The target is the tail terminator from Caudoviricetes.

Target sequence: MDVEDIDPELMLMALLDDLGYTDTVIPEYKDFLEAEAEGSDKYWAGWDDILPIIVVNRLPAGGVTPDELQDRALMAVVVVGESRKHAHEVAKKVRKRILNGGHPFEITYTDEDGNQLGPFLIEPTSEVEPASLEPDIDPDNRFVEANYWMPISLRF

Starting minibinder: HISEDDIISTIRYNRINSKKIRVTLLLEVNGRYYINVIIIKAEKEEESKEWVEEQLEELIERVKEEQ

Co-folded model of the target and the binder:
């Protein structure tokens, strides 16, 4: 497998997709309000329709190891909940899923033409820091952030 | 050796824009996850459902053979 075929954000979204609405950005609150006021048929009527939201991003750290056996991706995961408590409950599920008791994951991607990429093997992950309750700029304090090392096997 | 009682399967449909739906097939087997992410056209969602179910069955059979 070519390193250019690896999309760590897609892989992590797929891993978490049953726990919430996965994306690489938080949908803009303005878009929800404008769509609702205009009677738009946008995909969702507001944040409450898609909570919890799980945002994943690859941070600018790690990379392909010198032996070219792995691409080590540092992943940021932000959970947005209905409340502080809800965000923490979902974040606990996310943490358990990502850490997976030290076991690897296997992910296949199939495009709309039926072409398959993978299976991709995600080696055992690790947590950079535990999730924490920190003040945020959201008055409802509904965000929980954690970071994980996600080693992606390049051995095929 | 594994039986079907040991497999937990999930299908989730997520519309990602006006034209595409992401379908996630997830199996949990003995603490391991096997995932197939499928992109389908939103206009073909209804007619794709049978094919999606076939993909889930194929994933289950592949995982059973690998055990």
């Amino acid at each position: 497998m070519d390193v250019e075929d690896i999309d760590p954000e897609l892989m992590l979204m797929a891993l978490l997709d049953d726990l919430g609405y996965t994306d690489t950005v938080i949908p803009e609150y303005k878009d929800f309000l404008e769509a609702e006021a205009e009677g738009s048929d946008k995909y969702w009527a507001g944040w409450d329709d898609i909570l919890p939201i799980i945002v994943v991003n690859r941070l600018p750290a790690g990379g392909v190891t010198p032996d070219e056996l792995q691409d080590r991706a540092l992943m940021a995961v932000v959970v947005v909940g209905e409340s502080r408590k809800h965000a923490h409950e979902v974040a606990k599920k996310v943490r358990k899923r990502i850490l997976n008791g030290g076991h690897p994951f296997e992910i296949t991607y199939t495009d709309e033409d039926g072409n398959q990429l993978g299976p991709f093997l995600i080696e055992p992950t690790s947590e950079v820091e535990p999730a924490s309750l920190e003040p945020d700029i959201d008055p409802d304090n509904r965000f929980v952030e954690a970071n994980y090392w996600m080693p992606i096997s390049l051995r095929f | 050796h594994i039986s079907e009682d040991d497999i937990i399967s999930t299908i989730r449909y997520n519309r990602i824009n006006s034209k595409k739906i992401r379908v996630t097939l997830l199996l949990e087997v003995n603490g391991r996850y096997y995932i197939n992410v499928i992109i389908i056209k939103a206009e073909k969602e209804e007619e794709s459902k049978e094919w999606v179910e076939e993909q889930l069955e194929e994933l289950i059979e592949r995982v059973k053979e690998e055990q």

Every structure and binding effect described here is a computational prediction, not a measurement.

## Trial 1: N36Y

Binder N36, on strand 3, lies against target T108 and hydrogen-bonds to T110. With N36Y, the complex is predicted to form less readily than with the starting design, which remains our reference. The variant has no reliable pose; perhaps the large ring fits poorly beside the two threonines.

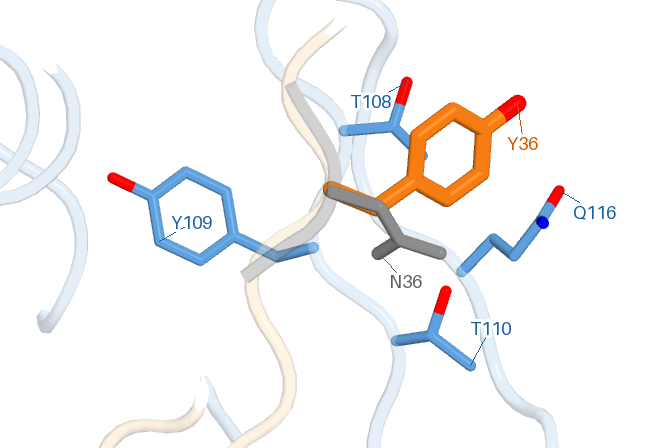
N36Y beside target T108, Y109, T110 and Q116, with the old side chain gray, the new one orange and target residues blue. These views use one predicted model apiece and draw its polar contacts as dashes; the description keeps to bonds found in a majority of the models.

## Trial 2: R22G/Y34D

Binder R22, on strand 2, forms a salt bridge with target D17 and a hydrogen bond with T22, while binder Y34, on strand 3, rests on target E106. R22G/Y34D is predicted to be a poorer binder than the reference. Its placement is uncertain. Losing the bridge or putting an acid near target E106 could each be responsible.

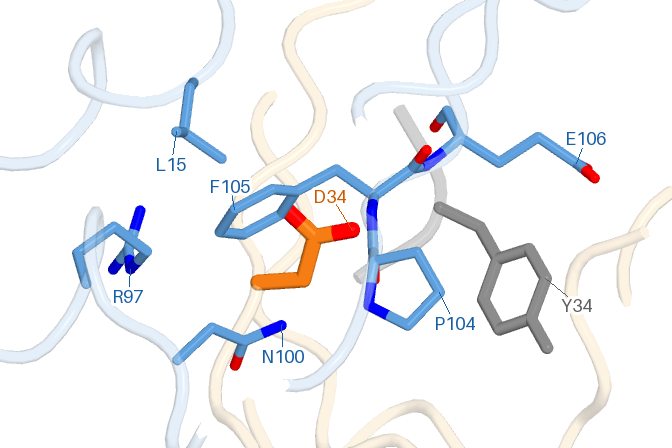
Y34D, overlaid on the reference pose, near target P104, F105 and E106.

## Trial 3: T10S/R32I

Binder T10 (strand 1) and R32 (strand 3) only graze target D18 and N100, respectively. The computed effect of T10S/R32I on binding is about neutral, and the reference stays. The serine remains peripheral, and the isoleucine meets target H103 with no evident net benefit.

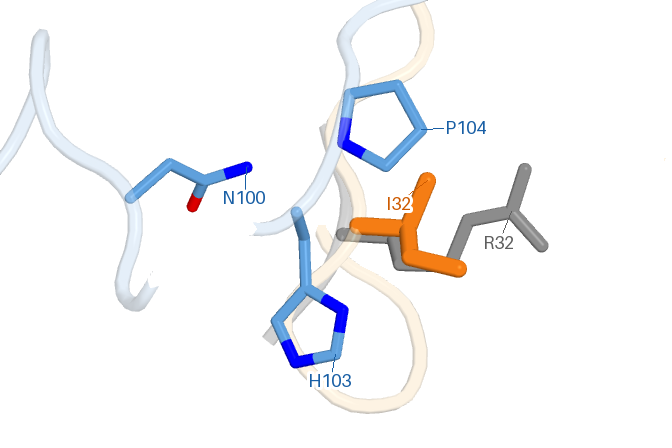
R32I near target N100, H103 and P104.

## Trial 4: V37M/E66R

Binder V37, on strand 3, touches target A14 and Y109 and pairs its backbone with T108 and T110. On the binder's helix, E66 sits close to target E106. The V37M/E66R variant is predicted to bind better and becomes the reference. Methionine keeps valine's contacts and also reaches target L10, while arginine replaces a like-charge encounter with a salt bridge. Fuller packing and complementary charge may both help, but their shares cannot be separated.

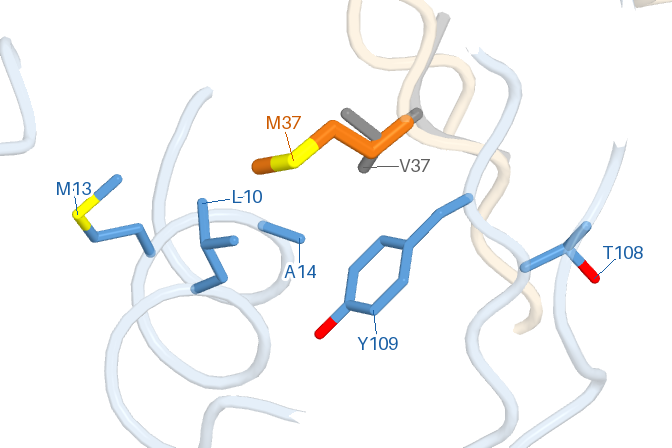
V37M among target L10, M13, A14 and Y109.

## Trial 5: Y33R

The mutation Y33R replaces a strand 3 tyrosine that lies against target R97, N100 and F105, hydrogen-bonds to R97 and pairs with the E106 backbone. The binder's modelled grip loosens greatly. No dependable pose emerges, but the loss of aromatic packing and a positive charge beside target R97 are plausible causes.

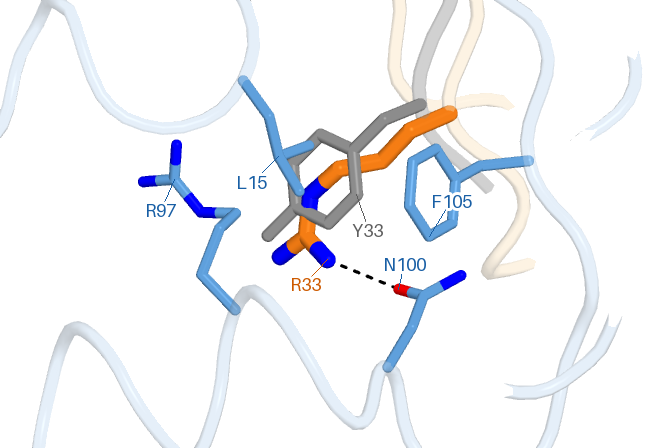
Y33R beside target L15, R97, N100 and F105.

## Trial 6: R12A

In the reference, binder R12 on strand 1 leans on target D17. With R12A, the complex is predicted to form much less readily. The binding mode is unresolved; alanine presumably lacks the reach and charge that suit the acidic patch at target D17 and D18.

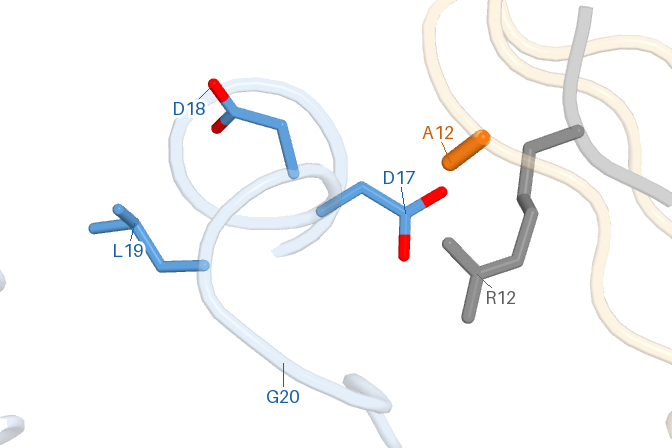
R12A near target D17, D18, L19 and G20.

## Trial 7: N36S

N36S shortens the binder side chain that touches target T108 and hydrogen-bonds to T110. This is expected to give a far poorer binder than the reference. The variant cannot be placed with confidence. Serine is polar too, so the length and geometry of the amide probably matter.

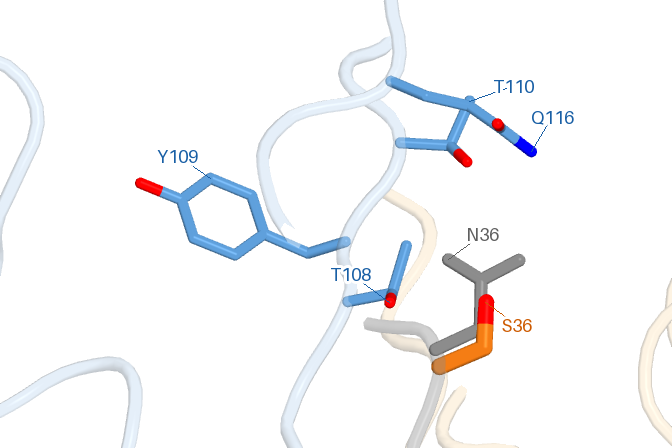
N36S beside target T108, T110 and Q116.

## Trial 8: R22Y/Y33F

Binder R22 bridges to target D17 and hydrogen-bonds to both the side chain and backbone of T22. Binder Y33 contacts target N100 and F105 and hydrogen-bonds to R97. The predicted effect of R22Y/Y33F on binding is strongly detrimental. A charge and a hydroxyl disappear together, and without a trustworthy pose it is unclear which matters more.

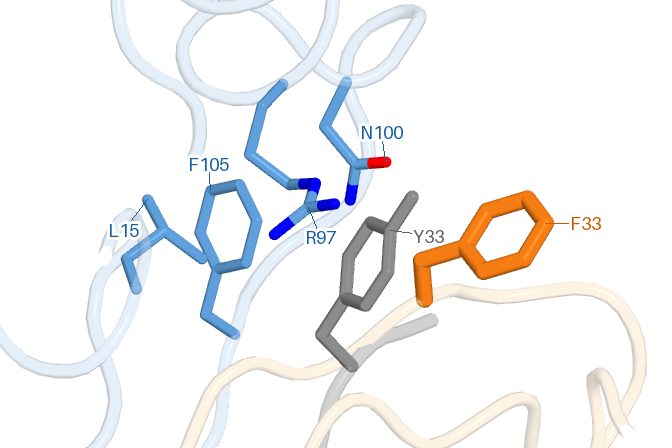
Y33F, overlaid on the reference pose, near target R97, N100 and F105.

## Trial 9: I35L

Binder I35, on strand 3, nestles among target A14, L15 and I107, its backbone paired with E106 and T108. The I35L variant is predicted to bind worse than the reference. Leucine retains all these partners, so the contacts do not explain the result. Possibly the β-branched isoleucine supports the strand better.

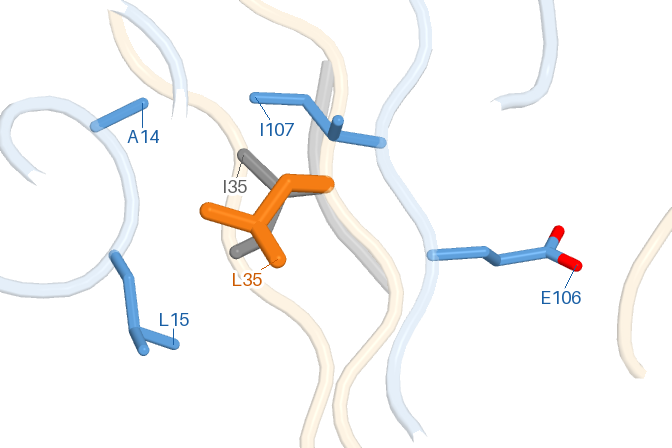
I35L among target A14, L15, E106 and I107.

## Trial 10: N36H

N36H puts an imidazole in place of the binder amide that meets target T108 and T110. The predicted grip on the target loosens. Yet histidine hydrogen-bonds to both threonines and touches target Y109 and Q116, and binder K20 picks up target E112. The added contacts do not account for the outcome, though the ring may be costly to accommodate.

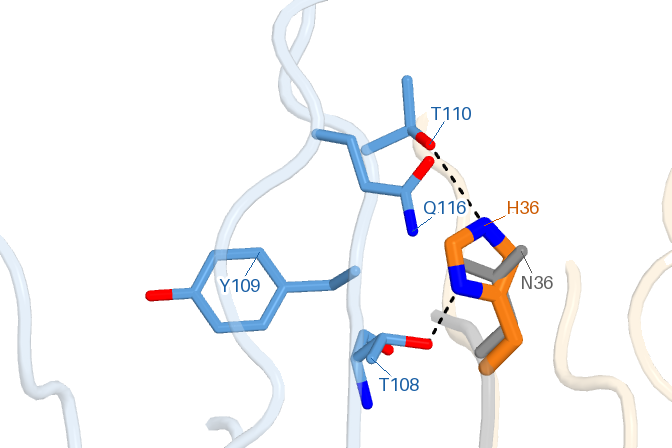
N36H beside target T108, Y109, T110 and Q116.

## Trial 11: Y34K/I38L

On strand 3, binder Y34 and I38 rest on target E106 and T110, respectively. With Y34K/I38L, the complex is expected to form far less readily. There is no credible pose to inspect. Any attraction between lysine and target E106 may be outweighed by removing two good strand formers.

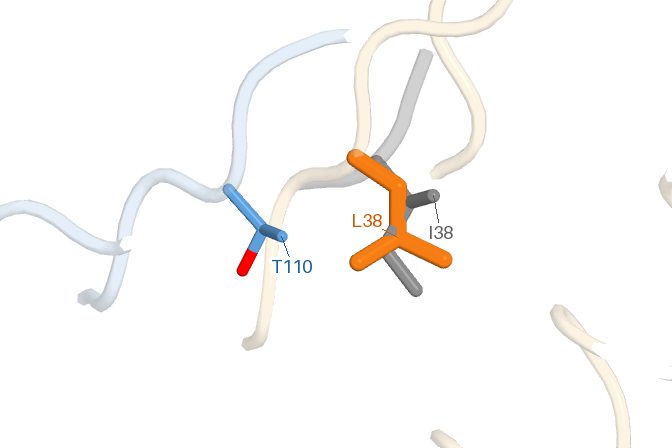
I38L next to target T110.

## Trial 12: S18Y/I39F

Binder S18 lies in a loop with no lasting target contact, and binder I39, on strand 3, pairs with the backbone of target T110. S18Y/I39F is predicted to be a far better binder and becomes the reference. The tyrosine touches target E34. The phenylalanine reaches target M1, and its backbone now pairs with E112 as well as T110. Binder R12 also gains target G20, and binder N14 bonds to the backbone of target D17 and G20. Longer strand pairing is an attractive explanation, although this trial isolates neither mutation.

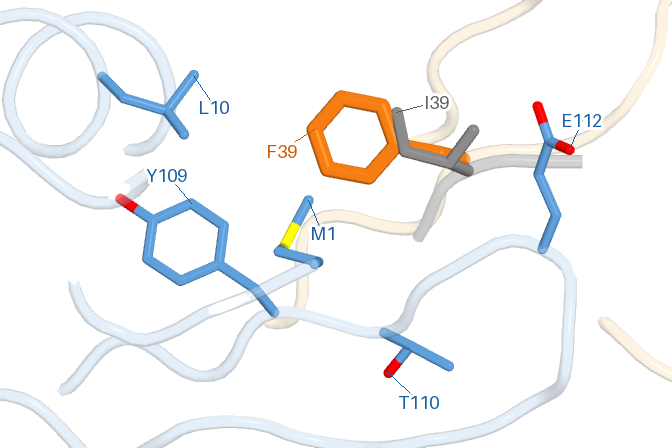
I39F near target M1, Y109, T110 and E112.

## Trial 13: N14R/I38L

Binder N14, on strand 1, hydrogen-bonds to the side chain of target D17 and the backbone of D17 and G20, and touches Y21. Binder I38 lies on target T110. The computed effect of N14R/I38L on binding is severely detrimental. Leucine keeps its partner, and arginine forms a salt bridge with target D17 but gives up that residue's backbone. Although binder T24 gains target A14, binder R12 and R22 lose contacts, suggesting that another arginine crowds this polar network.

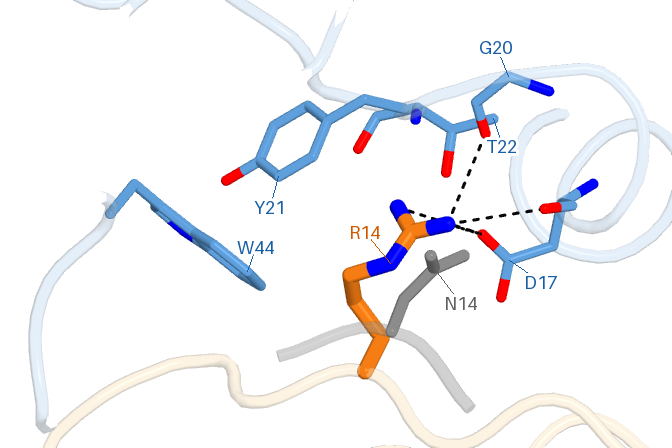
N14R near target D17, G20, Y21 and T22.

## Trial 14: N36L/R62L

Binder N36 engages target T108 and T110, while R62, on the binder's helix, just brushes target T108 and Q116. The N36L/R62L variant is predicted to bind far worse than the reference. Its pose is undetermined. Leucine cannot supply asparagine's hydrogen bond, a likely cost, though the helix mutation may contribute.

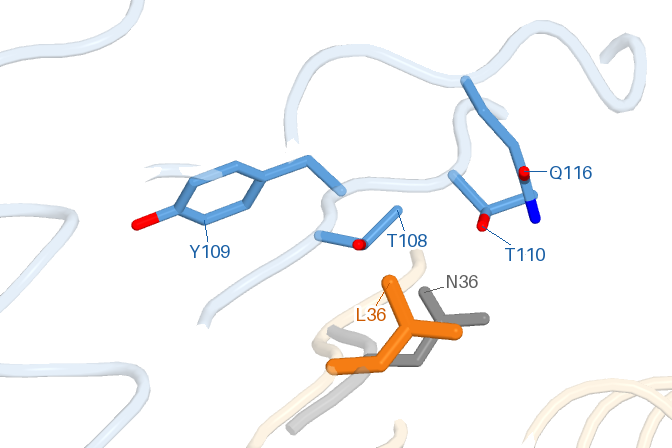
N36L, overlaid on the reference pose, beside target T108, T110 and Q116.

## Trial 15: Y18A

Y18A trims the binder loop residue that touches target E34. The modelled grip tightens, and this variant becomes the reference. Alanine makes no persistent target contact, so the interface offers no direct explanation. The tyrosine appears dispensable, which points toward I39F as the source of the gain in trial 12.

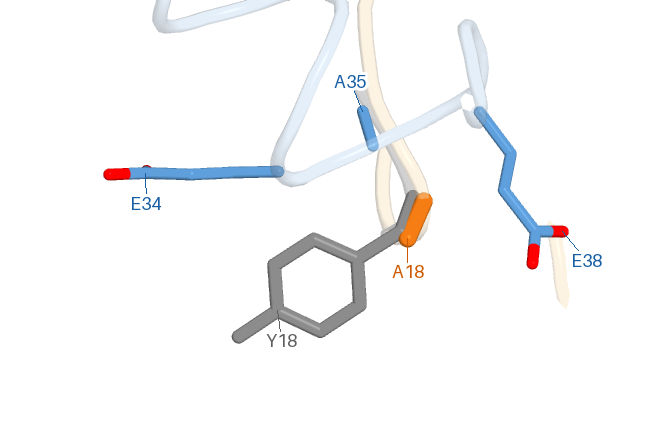
Y18A near target E34, A35 and E38.

## Trial 16: D5S/N14R

Binder D5 is a loop residue without a regular target partner, whereas binder N14 hydrogen-bonds to target D17 and G20. With D5S/N14R, the complex is predicted to form much less readily. Serine stays unengaged. Arginine touches target Y21 but retains only the hydrogen bond to the D17 backbone, and binder R12, I16 and M37 lose packing. Disruption around position 14 again seems likely, though D5S cannot be excluded.

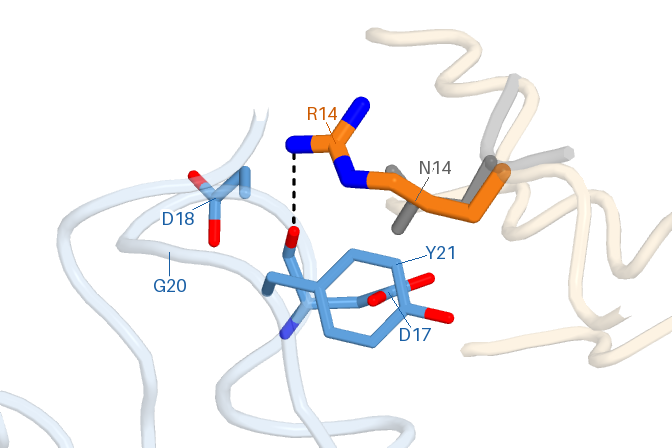
N14R near target D17, D18, G20 and Y21.

## Trial 17: I38L/E50P

Binder I38 contacts target T110, and E50, in the binder's helix, has no consistent target partner. I38L/E50P is expected to be a much poorer binder than the reference. Leucine keeps the contact and binder M37 gains target L10, but binder R12 loses target D18 and G20. Proline, which stays off the target, lacks a backbone NH and may destabilize the helix.

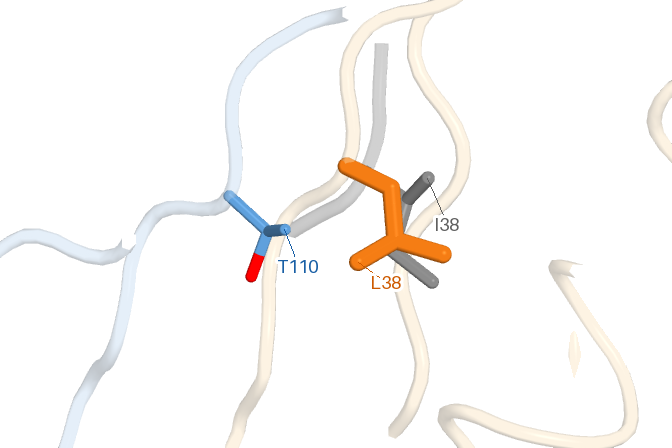
I38L beside target T110.

## Trial 18: T24R/Y33V

Binder T24, on strand 2, touches and hydrogen-bonds to target D17, and binder Y33 spans target R97, N100 and F105. The predicted effect of T24R/Y33V on binding is highly unfavorable. Arginine bridges to target D18 and bonds to the A14 backbone, but approaches the positive R97. Valine retains only target F105 and the backbone pairing with E106, and the contacts of binder strand 1 rearrange. Repulsion and lost packing could both outweigh the new bonds.

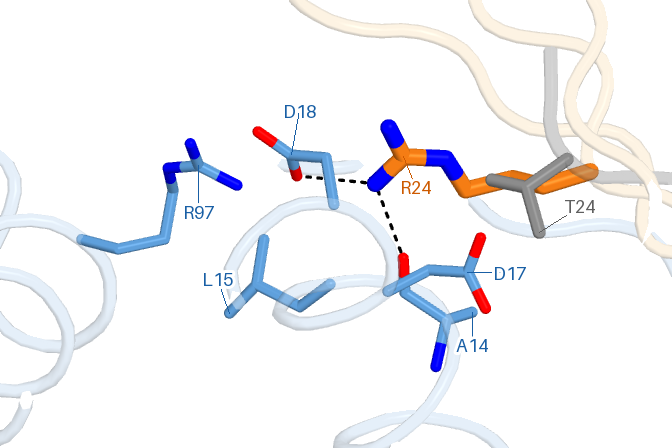
T24R among target A14, D17, D18 and R97.

## Trial 19: I35A/I38L

Binder I35 sits against target A14, L15 and I107, and binder I38 against target T110. The I35A/I38L variant is predicted to bind far worse than the reference. Leucine's contact and the backbone pairing survive, but alanine touches target F105 and I107 while losing A14 and L15. Contacts also shift at binder R12, N14, T24 and Y33. An underfilled hydrophobic patch is a reasonable inference, with the contribution of I38L unknown.

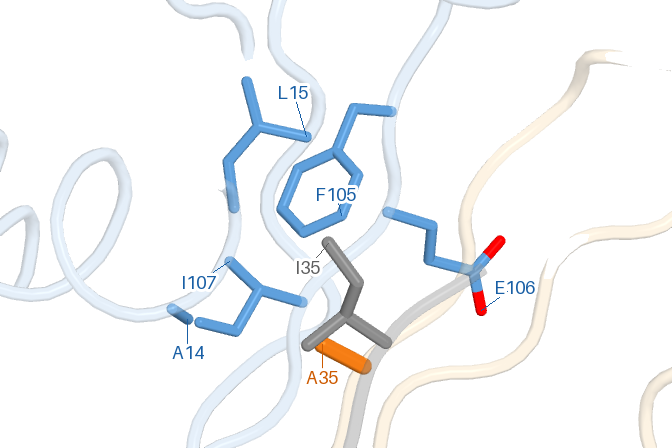
I35A among target A14, L15, F105 and I107.

## What the target wants

The best design comes from trial 15. It carries S18A/V37M/I39F/E66R and is predicted to bind far better than the start.

Final sequence: HISEDDIISTIRYNRINAKKIRVTLLLEVNGRYYINMIFIKAEKEEESKEWVEEQLEELIERVKERQ

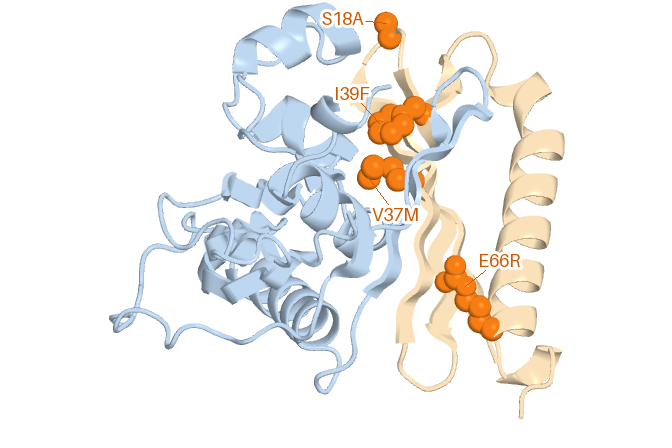
The final complex, with the target pale blue, the binder pale orange and side chains that differ from the start as orange spheres.

The predictions favor a binder strand paired with the target backbone from E106 to E112. Along that binder strand, they prefer tyrosine at 33, isoleucine at 35 for the hydrophobic patch, and asparagine at 36 over tyrosine, serine or histidine. Methionine at 37 and phenylalanine at 39 extend the nonpolar packing, and arginine at 66 complements target E106, although each arrived alongside another mutation.

Around target D17, the predictions favor keeping the polar network of binder R12, N14, R22 and T24. At binder loop position 18, alanine is preferred to tyrosine. They argue against removing either arginine from that network, adding arginine at binder 14, 24 or 33, replacing binder Y34 or I38, or putting proline in the helix, though most of these cautions rest on paired mutations. Even a conservative swap or an extra salt bridge can accompany weaker predicted binding, so preserving the fit of these two regions appears to matter more than adding contacts.